# Substitutions in a minibinder against a PemK-like protein

The target is a PemK-like protein from Companilactobacillus, possibly a single domain of it. All structures and binding outcomes here come from computation, and none has been measured.

Target sequence: MKNGKPEQGDIIKVNFNPSLGHEQQGFRPAIIISNPLVSEFSNVWVCCPISHTDRNYPYYLSLPNNCLTDGKILIDQVKSLDLNNRDFKYIETIDESFKKKISIISKTLFDI

Starting design: GPTQQELAERLKELVATGDFPPAARRWLQKVIDYAEEQAKKGNVEDPALRDLLAELVSGAEAQQ

Co-folded model of the target and the binder:
Amino acid sequence: MKNGKPEQGDIIKVNFNPSLGHEQQGFRPAIIISNPLVSEFSNVWVCCPISHTDRNYPYYLSLPNNCLTDGKILIDQVKSLDLNNRDFKYIETIDESFKKKISIISKTLFDI
Amino acid sequence: GPTQQELAERLKELVATGDFPPAARRWLQKVIDYAEEQAKKGNVEDPALRDLLAELVSGAEAQQ
Repeated sequence: MKNGKPEQGDIIKVNFNPSLGHEQQGFRPAIIISNPLVSEFSNVWVCCPISHTDRNYPYYLSLPNNCLTDGKILIDQVKSLDLNNRDFKYIETIDESFKKKISIISKTLFDI
Repeated sequence: GPTQQELAERLKELVATGDFPPAARRWLQKVIDYAEEQAKKGNVEDPALRDLLAELVSGAEAQQ
């Protein structure tokens, strides 16, 4: 978080479907993967949901062992959200070594 | 343990022979391409890249 805005490697809770929405029941954990410049230019944050799953896909990636948040990063469910106009709650920021992994994931998802 | 380059080569084999959704196959190929480009630059000892490759290899082998 910087100046109240999420940054790459921050884990937040956010309601992806606010129209369904009971408060707290619709809020899901997500990790910010976009470079902060994306948000500065576009008011958009790119994030992946974090969820428990029995599915064993290679692209469902583990969080660091020291996270408060539990579950897998769902790379195939990437979302673009305007967090200036959507309720979210900051939870934690992953450690610096895992941020380097998130940077690689971001580069490989968006390298056209 | 296996090196970054060995893991990238193993992932390439698994992607070539595995049955993945098309979008997943494309992303896995992007990770392989990124690893090959890093190797051309001499960046063959990146702990974050090695860790990502190891996790992807492990997951892809479990699908076999």

The 64-residue binder meets the target mainly through its second and third helices. From helix 2, Trp27 nestles among target Tyr59, Ile75, Ile105, Thr108 and Leu109, while Lys30, Val31 and Tyr34 gather around target Thr108. From helix 3, Ala48, Leu49 and Leu52 lie along the target helix bearing Lys101 and Ile104, and Asp51 and Glu55 form salt bridges with that lysine. Binder Phe20, Ala24 and Gln63 reach the target loop around Pro58.

Each round alters the incumbent, the best design so far, and is judged against it. Substitutions are always in the binder.

## Round 1: Ala48Asp

Ala48, in helix 3, rests against target Lys100 and Lys101. Ala48Asp is predicted to weaken binding greatly. The aspartate touches only Lys100 and forms no salt bridge. Nearby lysines do not guarantee a good home for an acid, and this spot may suit a small, uncharged side chain.

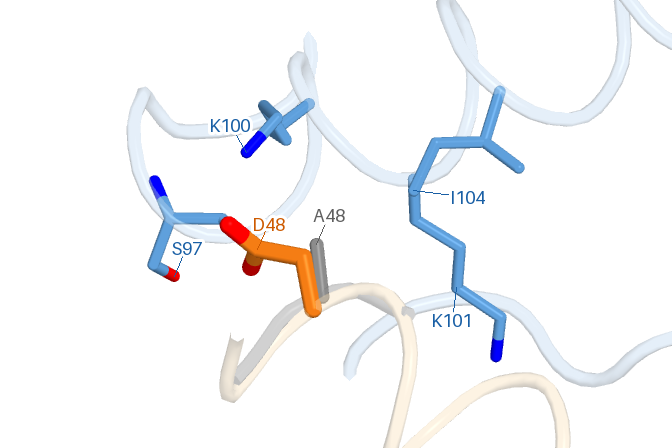
Ala48Asp with target Ser97, Lys100, Lys101 and Ile104; close-ups show the old side chain in gray, the new in orange and target residues in blue. Here and below, any dashes link polar atoms that lie close in one sampled model; the description keeps to bonds found in a majority of the models.

## Round 2: Tyr34His and Leu56Ile

Tyr34, in helix 2, covers target Ile104 and Thr108; Leu56, in helix 3, grazes target Pro58, Tyr59 and Leu61. Note on this pair: predicted binding goes down sharply. The variant has no reliable placement on the target. Histidine offers less nonpolar surface and isoleucine branches closer to the backbone, so either could disturb the fit.

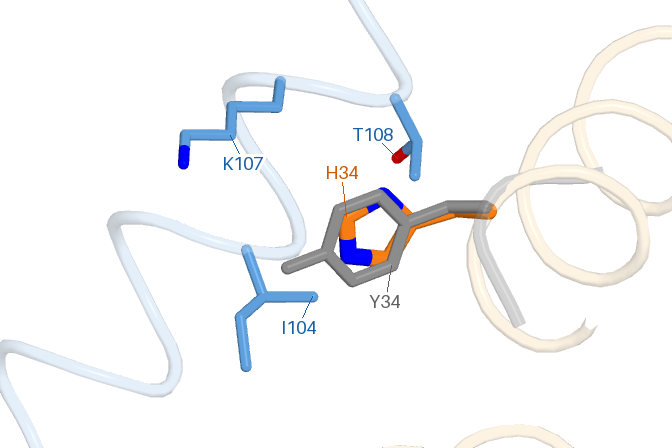
Tyr34His with target Ile104, Lys107 and Thr108.

## Round 3: Arg50Tyr

Arg50, in helix 3, makes no lasting contact with the target. Carrying Arg50Tyr, the binder is improved in predicted binding relative to the incumbent. The tyrosine also stays clear of the target, so contacts do not explain the gain. Arg50Tyr is carried forward.

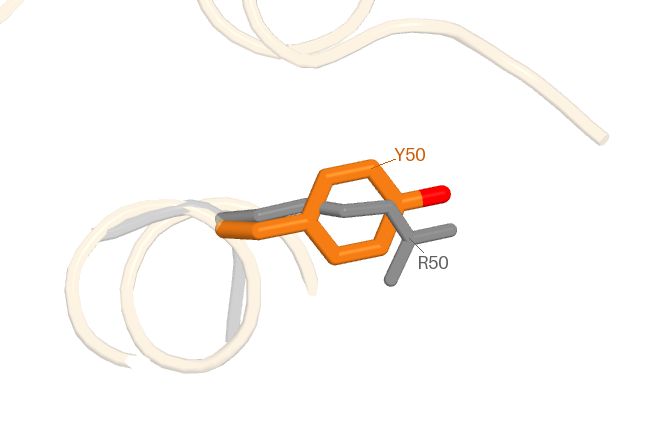
Arg50Tyr, with no target residue near enough to draw.

## Round 4: Val31Thr

Val31, in helix 2, leans on target Thr108. For the Val31Thr variant, predicted affinity declines steeply, and the docking becomes uncertain. Threonine nearly matches valine in shape but trades a methyl for a hydroxyl, which suggests that this position needs to be nonpolar.

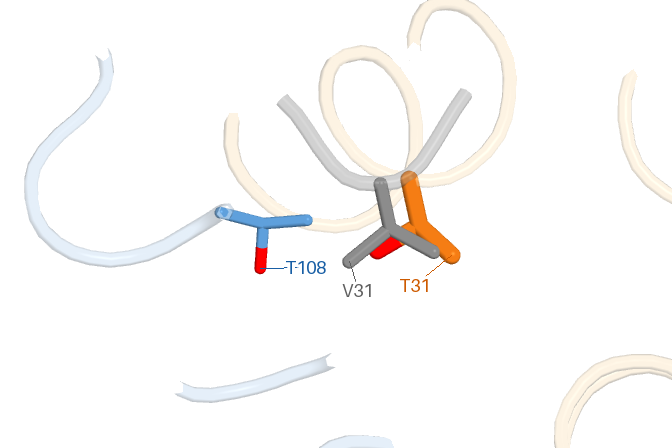
Val31Thr with target Thr108.

## Round 5: Pro21Thr and Tyr34His

Pro21, in the loop before helix 2, brushes target Tyr59; Tyr34 lies over target Ile104 and Thr108. Together the substitutions weaken predicted binding greatly, leaving no trustworthy arrangement of the complex. Tyr34His is shared with round 2 and is therefore suspect, though freeing the loop from proline's constraint could also matter.

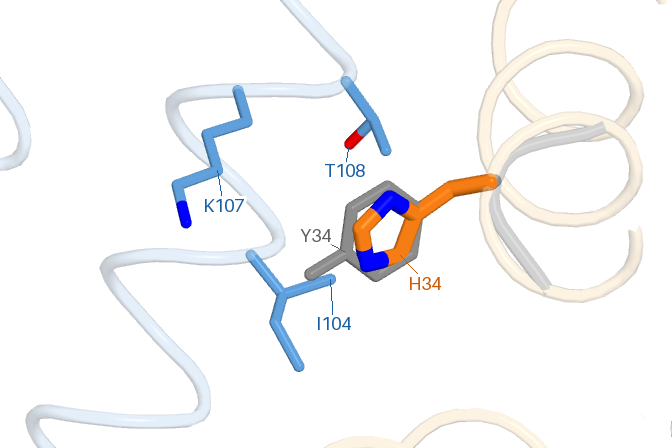
Tyr34His, laid onto the earlier design's pose, with target Ile104, Lys107 and Thr108.

## Round 6: Pro21Met and Gly59Arg

Pro21 skims target Tyr59, and Gly59, in helix 3, lightly touches target Asn56 and Pro58. Note on these two: computed binding goes down a long way. No dependable binding position emerges. Arginine may crowd the target loop where glycine leaves room, but the loss of Pro21 is again a possible cause.

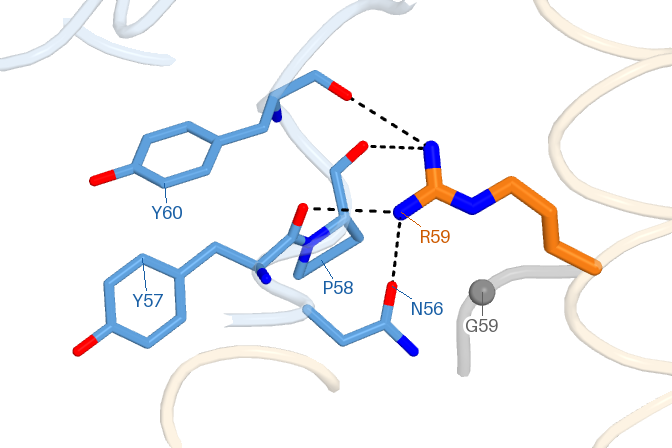
Gly59Arg with target Asn56, Tyr57, Pro58 and Tyr60.

## Round 7: Leu49Gln and Ala60Lys

In helix 3, Leu49 meets target Ile104 and Ala60 just reaches target Pro58. Carrying both substitutions, the binder is severely impaired in predicted binding. Its placement is unresolved. Each change puts a polar group beside a nonpolar target residue, and either might be costly.

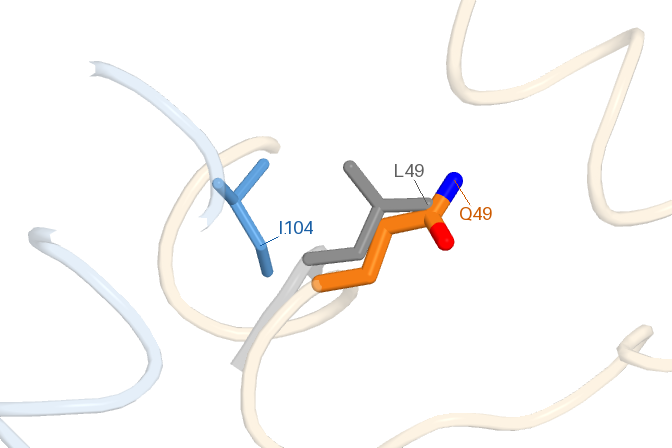
Leu49Gln with target Ile104.

## Round 8: Glu55Asp

Glu55, in helix 3, lies against target Leu61, hydrogen-bonds to the backbone and side chain of target Ser62, and pairs with target Lys101. For the Glu55Asp variant, modelled affinity declines sharply. Aspartate keeps only the salt bridge, and binder Asp51 loses its own bridge to Lys101. One carbon shorter, the side chain apparently cannot span the target's loop and helix.

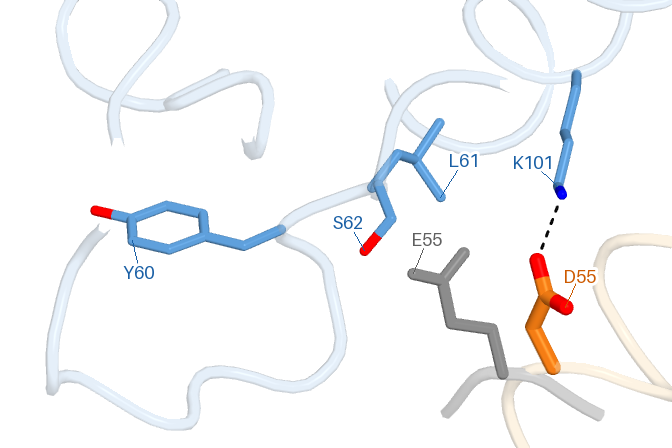
Glu55Asp with target Tyr60, Leu61, Ser62 and Lys101.

## Round 9: Leu49Met and Glu55Gln

Leu49 touches target Ile104, while Glu55 links target Leu61, Ser62 and Lys101. The pair is predicted to weaken binding greatly. Methionine still meets Ile104, and binder Tyr34 gains contact with target Lys107. Glutamine retains Leu61 but loses both Ser62 hydrogen bonds, and its salt bridge to Lys101 becomes a hydrogen bond. Position 55 probably needs charge as well as length, although methionine may contribute to the loss.

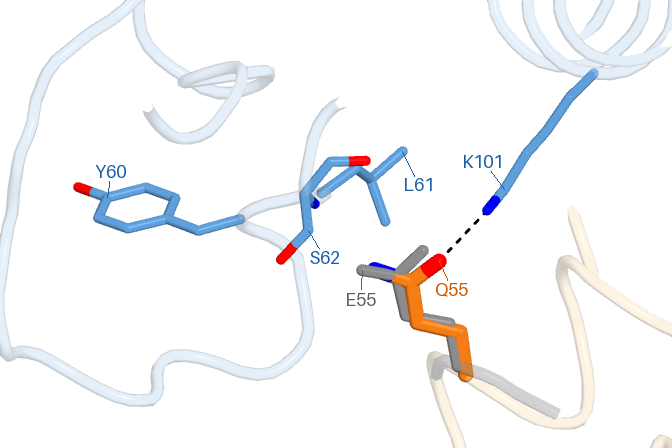
Glu55Gln with target Tyr60, Leu61, Ser62 and Lys101.

## Round 10: Ala24Leu and Val44Thr

Ala24, in helix 2, contacts target Tyr59; Val44, in the loop before helix 3, has no regular target partner. Note on this pair: predicted binding goes up.

Leu24 spreads across target Tyr57, Pro58 and Tyr59, with a backbone hydrogen bond involving Tyr59, while Thr44 remains off the interface. Binder Leu56 settles onto target Pro58, binder Ser58 hydrogen-bonds to target Asn56, and binder Ala62 touches that same asparagine. Binder Phe20 and Leu52 let go of target Pro58 and Leu61, respectively. Fuller nonpolar coverage of the loop's rings is a plausible explanation, but neither substitution is tested alone. Both are carried forward.

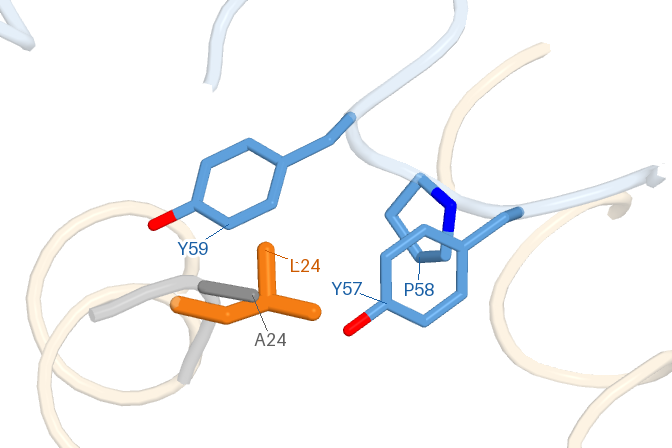
Ala24Leu with target Tyr57, Pro58 and Tyr59.

## Round 11: Leu56Val

Leu56 now sits against target Pro58. Carrying Leu56Val, the binder is strongly impaired in predicted binding relative to the incumbent. Valine hardly reaches the proline. Binder Trp27 and Gln63 pick up contact with it, but Gln63 loses a hydrogen bond to target Arg55. Leucine's shape seems to matter, consistent with the decline when isoleucine is included in round 2.

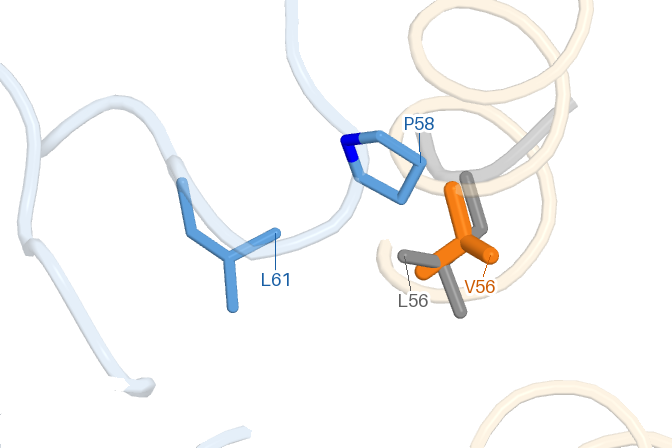
Leu56Val with target Pro58 and Leu61.

## Round 12: Val31Ala and Ala48Glu

Val31 abuts target Thr108, and Ala48 lies by target Lys100 and Lys101. For this variant, predicted affinity declines steeply. Ala31 only grazes Thr108; Glu48 adds contact with target Ser97 but no salt bridge. Binder Trp27 loses target Ile105, and binder Gln63 loses its bond to target Arg55. A gap at 31, an unpaired acid at 48, or both could be responsible.

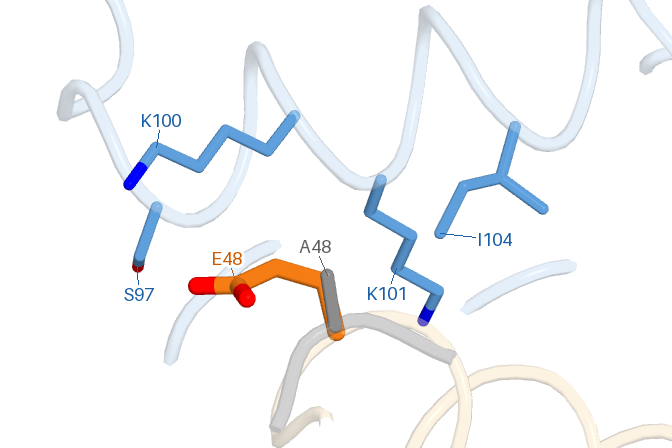
Ala48Glu with target Ser97, Lys100, Lys101 and Ile104.

## Round 13: Val31Met and Leu52Ser

Val31 touches target Thr108; Leu52, in helix 3, fits against target Lys101, Ile104 and Ile105. The substitutions weaken computed binding greatly, and the complex has no convincing geometry. Serine would leave the two isoleucines poorly covered, while methionine may be too long for valine's place. Their effects cannot be separated.

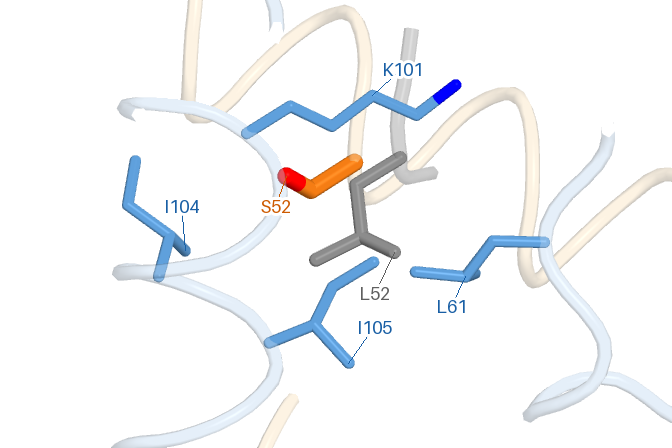
Leu52Ser with target Leu61, Lys101, Ile104 and Ile105.

## Round 14: Asp46Met and Ala48Glu

Asp46, in the loop before helix 3, brushes target Ile104, and Ala48 adjoins target Lys100 and Lys101. Note on this combination: expected binding goes down sharply. Met46 makes no persistent target contact, and Glu48 touches both lysines without a salt bridge. Binder Leu52 regains target Leu61, but binder Lys30 loses a salt bridge to target Asp111. An acid at 48 again accompanies a loss, though removing Asp46 might also unsettle the start of the helix.

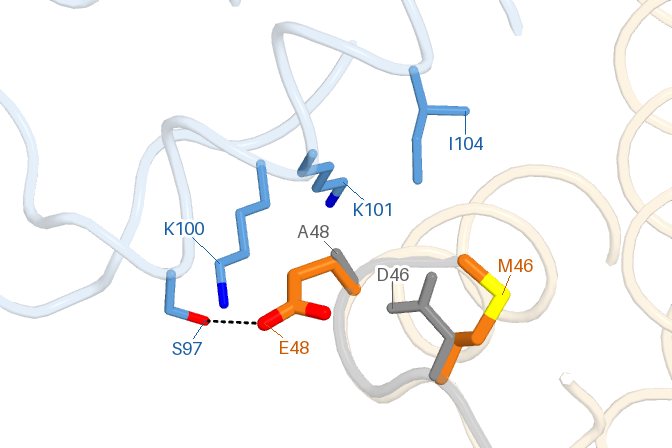
Ala48Glu and Asp46Met with target Ser97, Lys100, Lys101 and Ile104.

## Round 15: Leu49Thr and Leu52Trp

Both leucines contact target Ile104, and Leu52 also meets target Lys101 and Ile105. Carrying the two substitutions, the binder is heavily impaired in predicted binding. It cannot be placed with confidence. Tryptophan may overfill the space at 52, and threonine brings a hydroxyl to a nonpolar contact; either could account for the result.

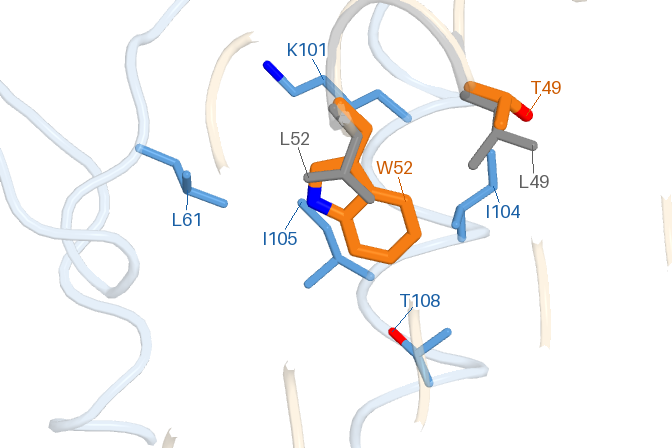
Leu52Trp and Leu49Thr, laid onto the earlier design's pose, with target Leu61, Lys101, Ile104, Ile105 and Thr108.

## Round 16: Leu28Met

Leu28, in helix 2, has only a glancing contact with target Pro58. For the Leu28Met variant, predicted affinity declines steeply, with no settled docking. So faint a contact hardly explains this; leucine may instead help hold the binder's own helices together.

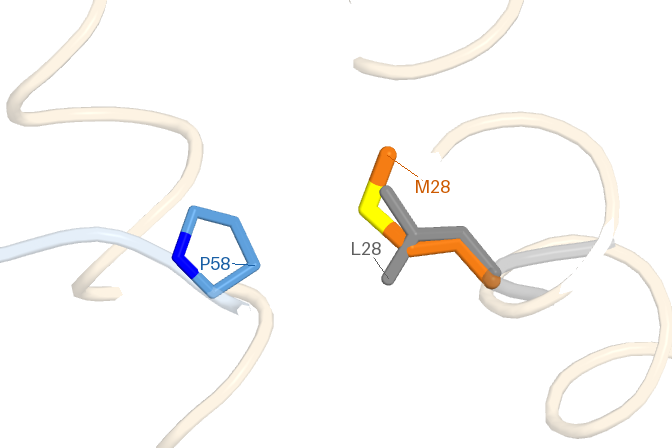
Leu28Met, laid onto the earlier design's pose, with target Pro58.

## Round 17: Leu49Val

Leu49 lies against target Ile104. Leu49Val has essentially no effect on predicted binding, and the incumbent stays. Valine only skims Ile104, so close contact here appears dispensable. The earlier losses involving position 49 may owe more to the accompanying substitutions or, for glutamine and threonine, to polarity.

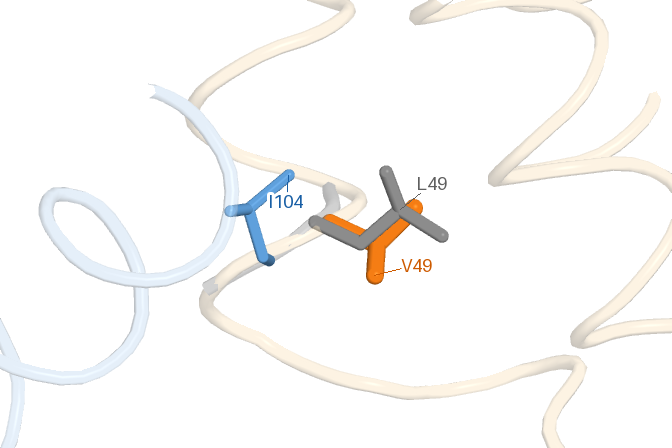
Leu49Val with target Ile104.

## Round 18: Leu11Phe and Gln38Glu

Neither Leu11, in helix 1, nor Gln38, in helix 2, stays in touch with the target. Note on this pair: modelled binding goes down a long way. The binder's position becomes uncertain, and interface contacts offer no explanation. Added bulk or charge might disturb its fold.

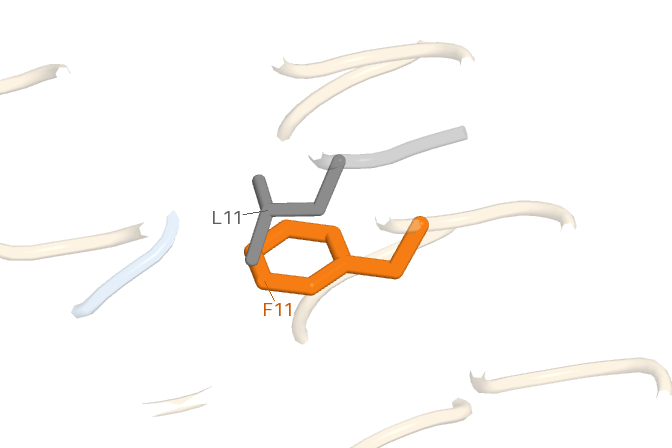
Leu11Phe, with no target residue near enough to draw.

## Round 19: Val31Asn

Val31 rests against target Thr108. Carrying Val31Asn, the binder is severely impaired in predicted binding relative to the incumbent. No credible placement results. As with threonine, a polar side chain seems a poor match for this position.

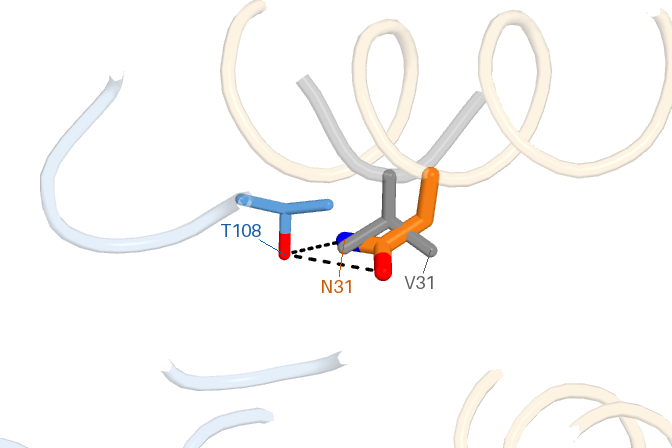
Val31Asn with target Thr108.

## The best design

The best design comes from round 10 and carries Ala24Leu, Val44Thr and Arg50Tyr. Its predicted binding is far better than the starting design's, and its interface is modelled with confidence.

Final design: GPTQQELAERLKELVATGDFPPALRRWLQKVIDYAEEQAKKGNTEDPALYDLLAELVSGAEAQQ

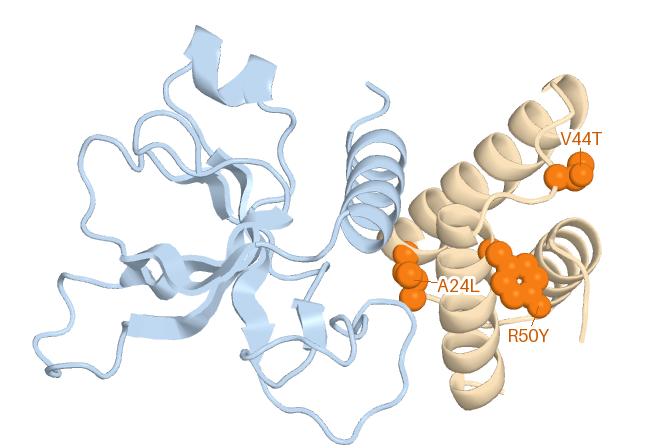
The final complex, with the target in pale blue, the binder in pale orange and side chains that differ from the start as orange spheres.

## What this target wants

The predictions favor closely fitted nonpolar side chains over target Ile104, Ile105 and Thr108. Binder position 31 does best as valine. Leucine at 52 and tyrosine at 34 also look preferred, though both are changed only in combinations, while 49 accepts leucine or valine. Trp27 makes extensive contacts, including a hydrogen bond to target Thr108, but is never varied.

At the target loop around Pro58, the predictions favor leucine at binder position 56 and, with the caveat that it arrives alongside Thr44, leucine at 24. Position 55 calls for glutamate, whose length and charge link target Ser62 and Lys101, with binder Asp51 supplying another salt bridge to that lysine.

Predicted binding suffers with polar residues at binder position 31, a shorter side chain at 55 or 56, and acids at 48, where alanine does best despite the neighboring lysines. Positions with little or no target contact also deserve care: the predictions prefer leucine to methionine at 28 and tyrosine to arginine at 50.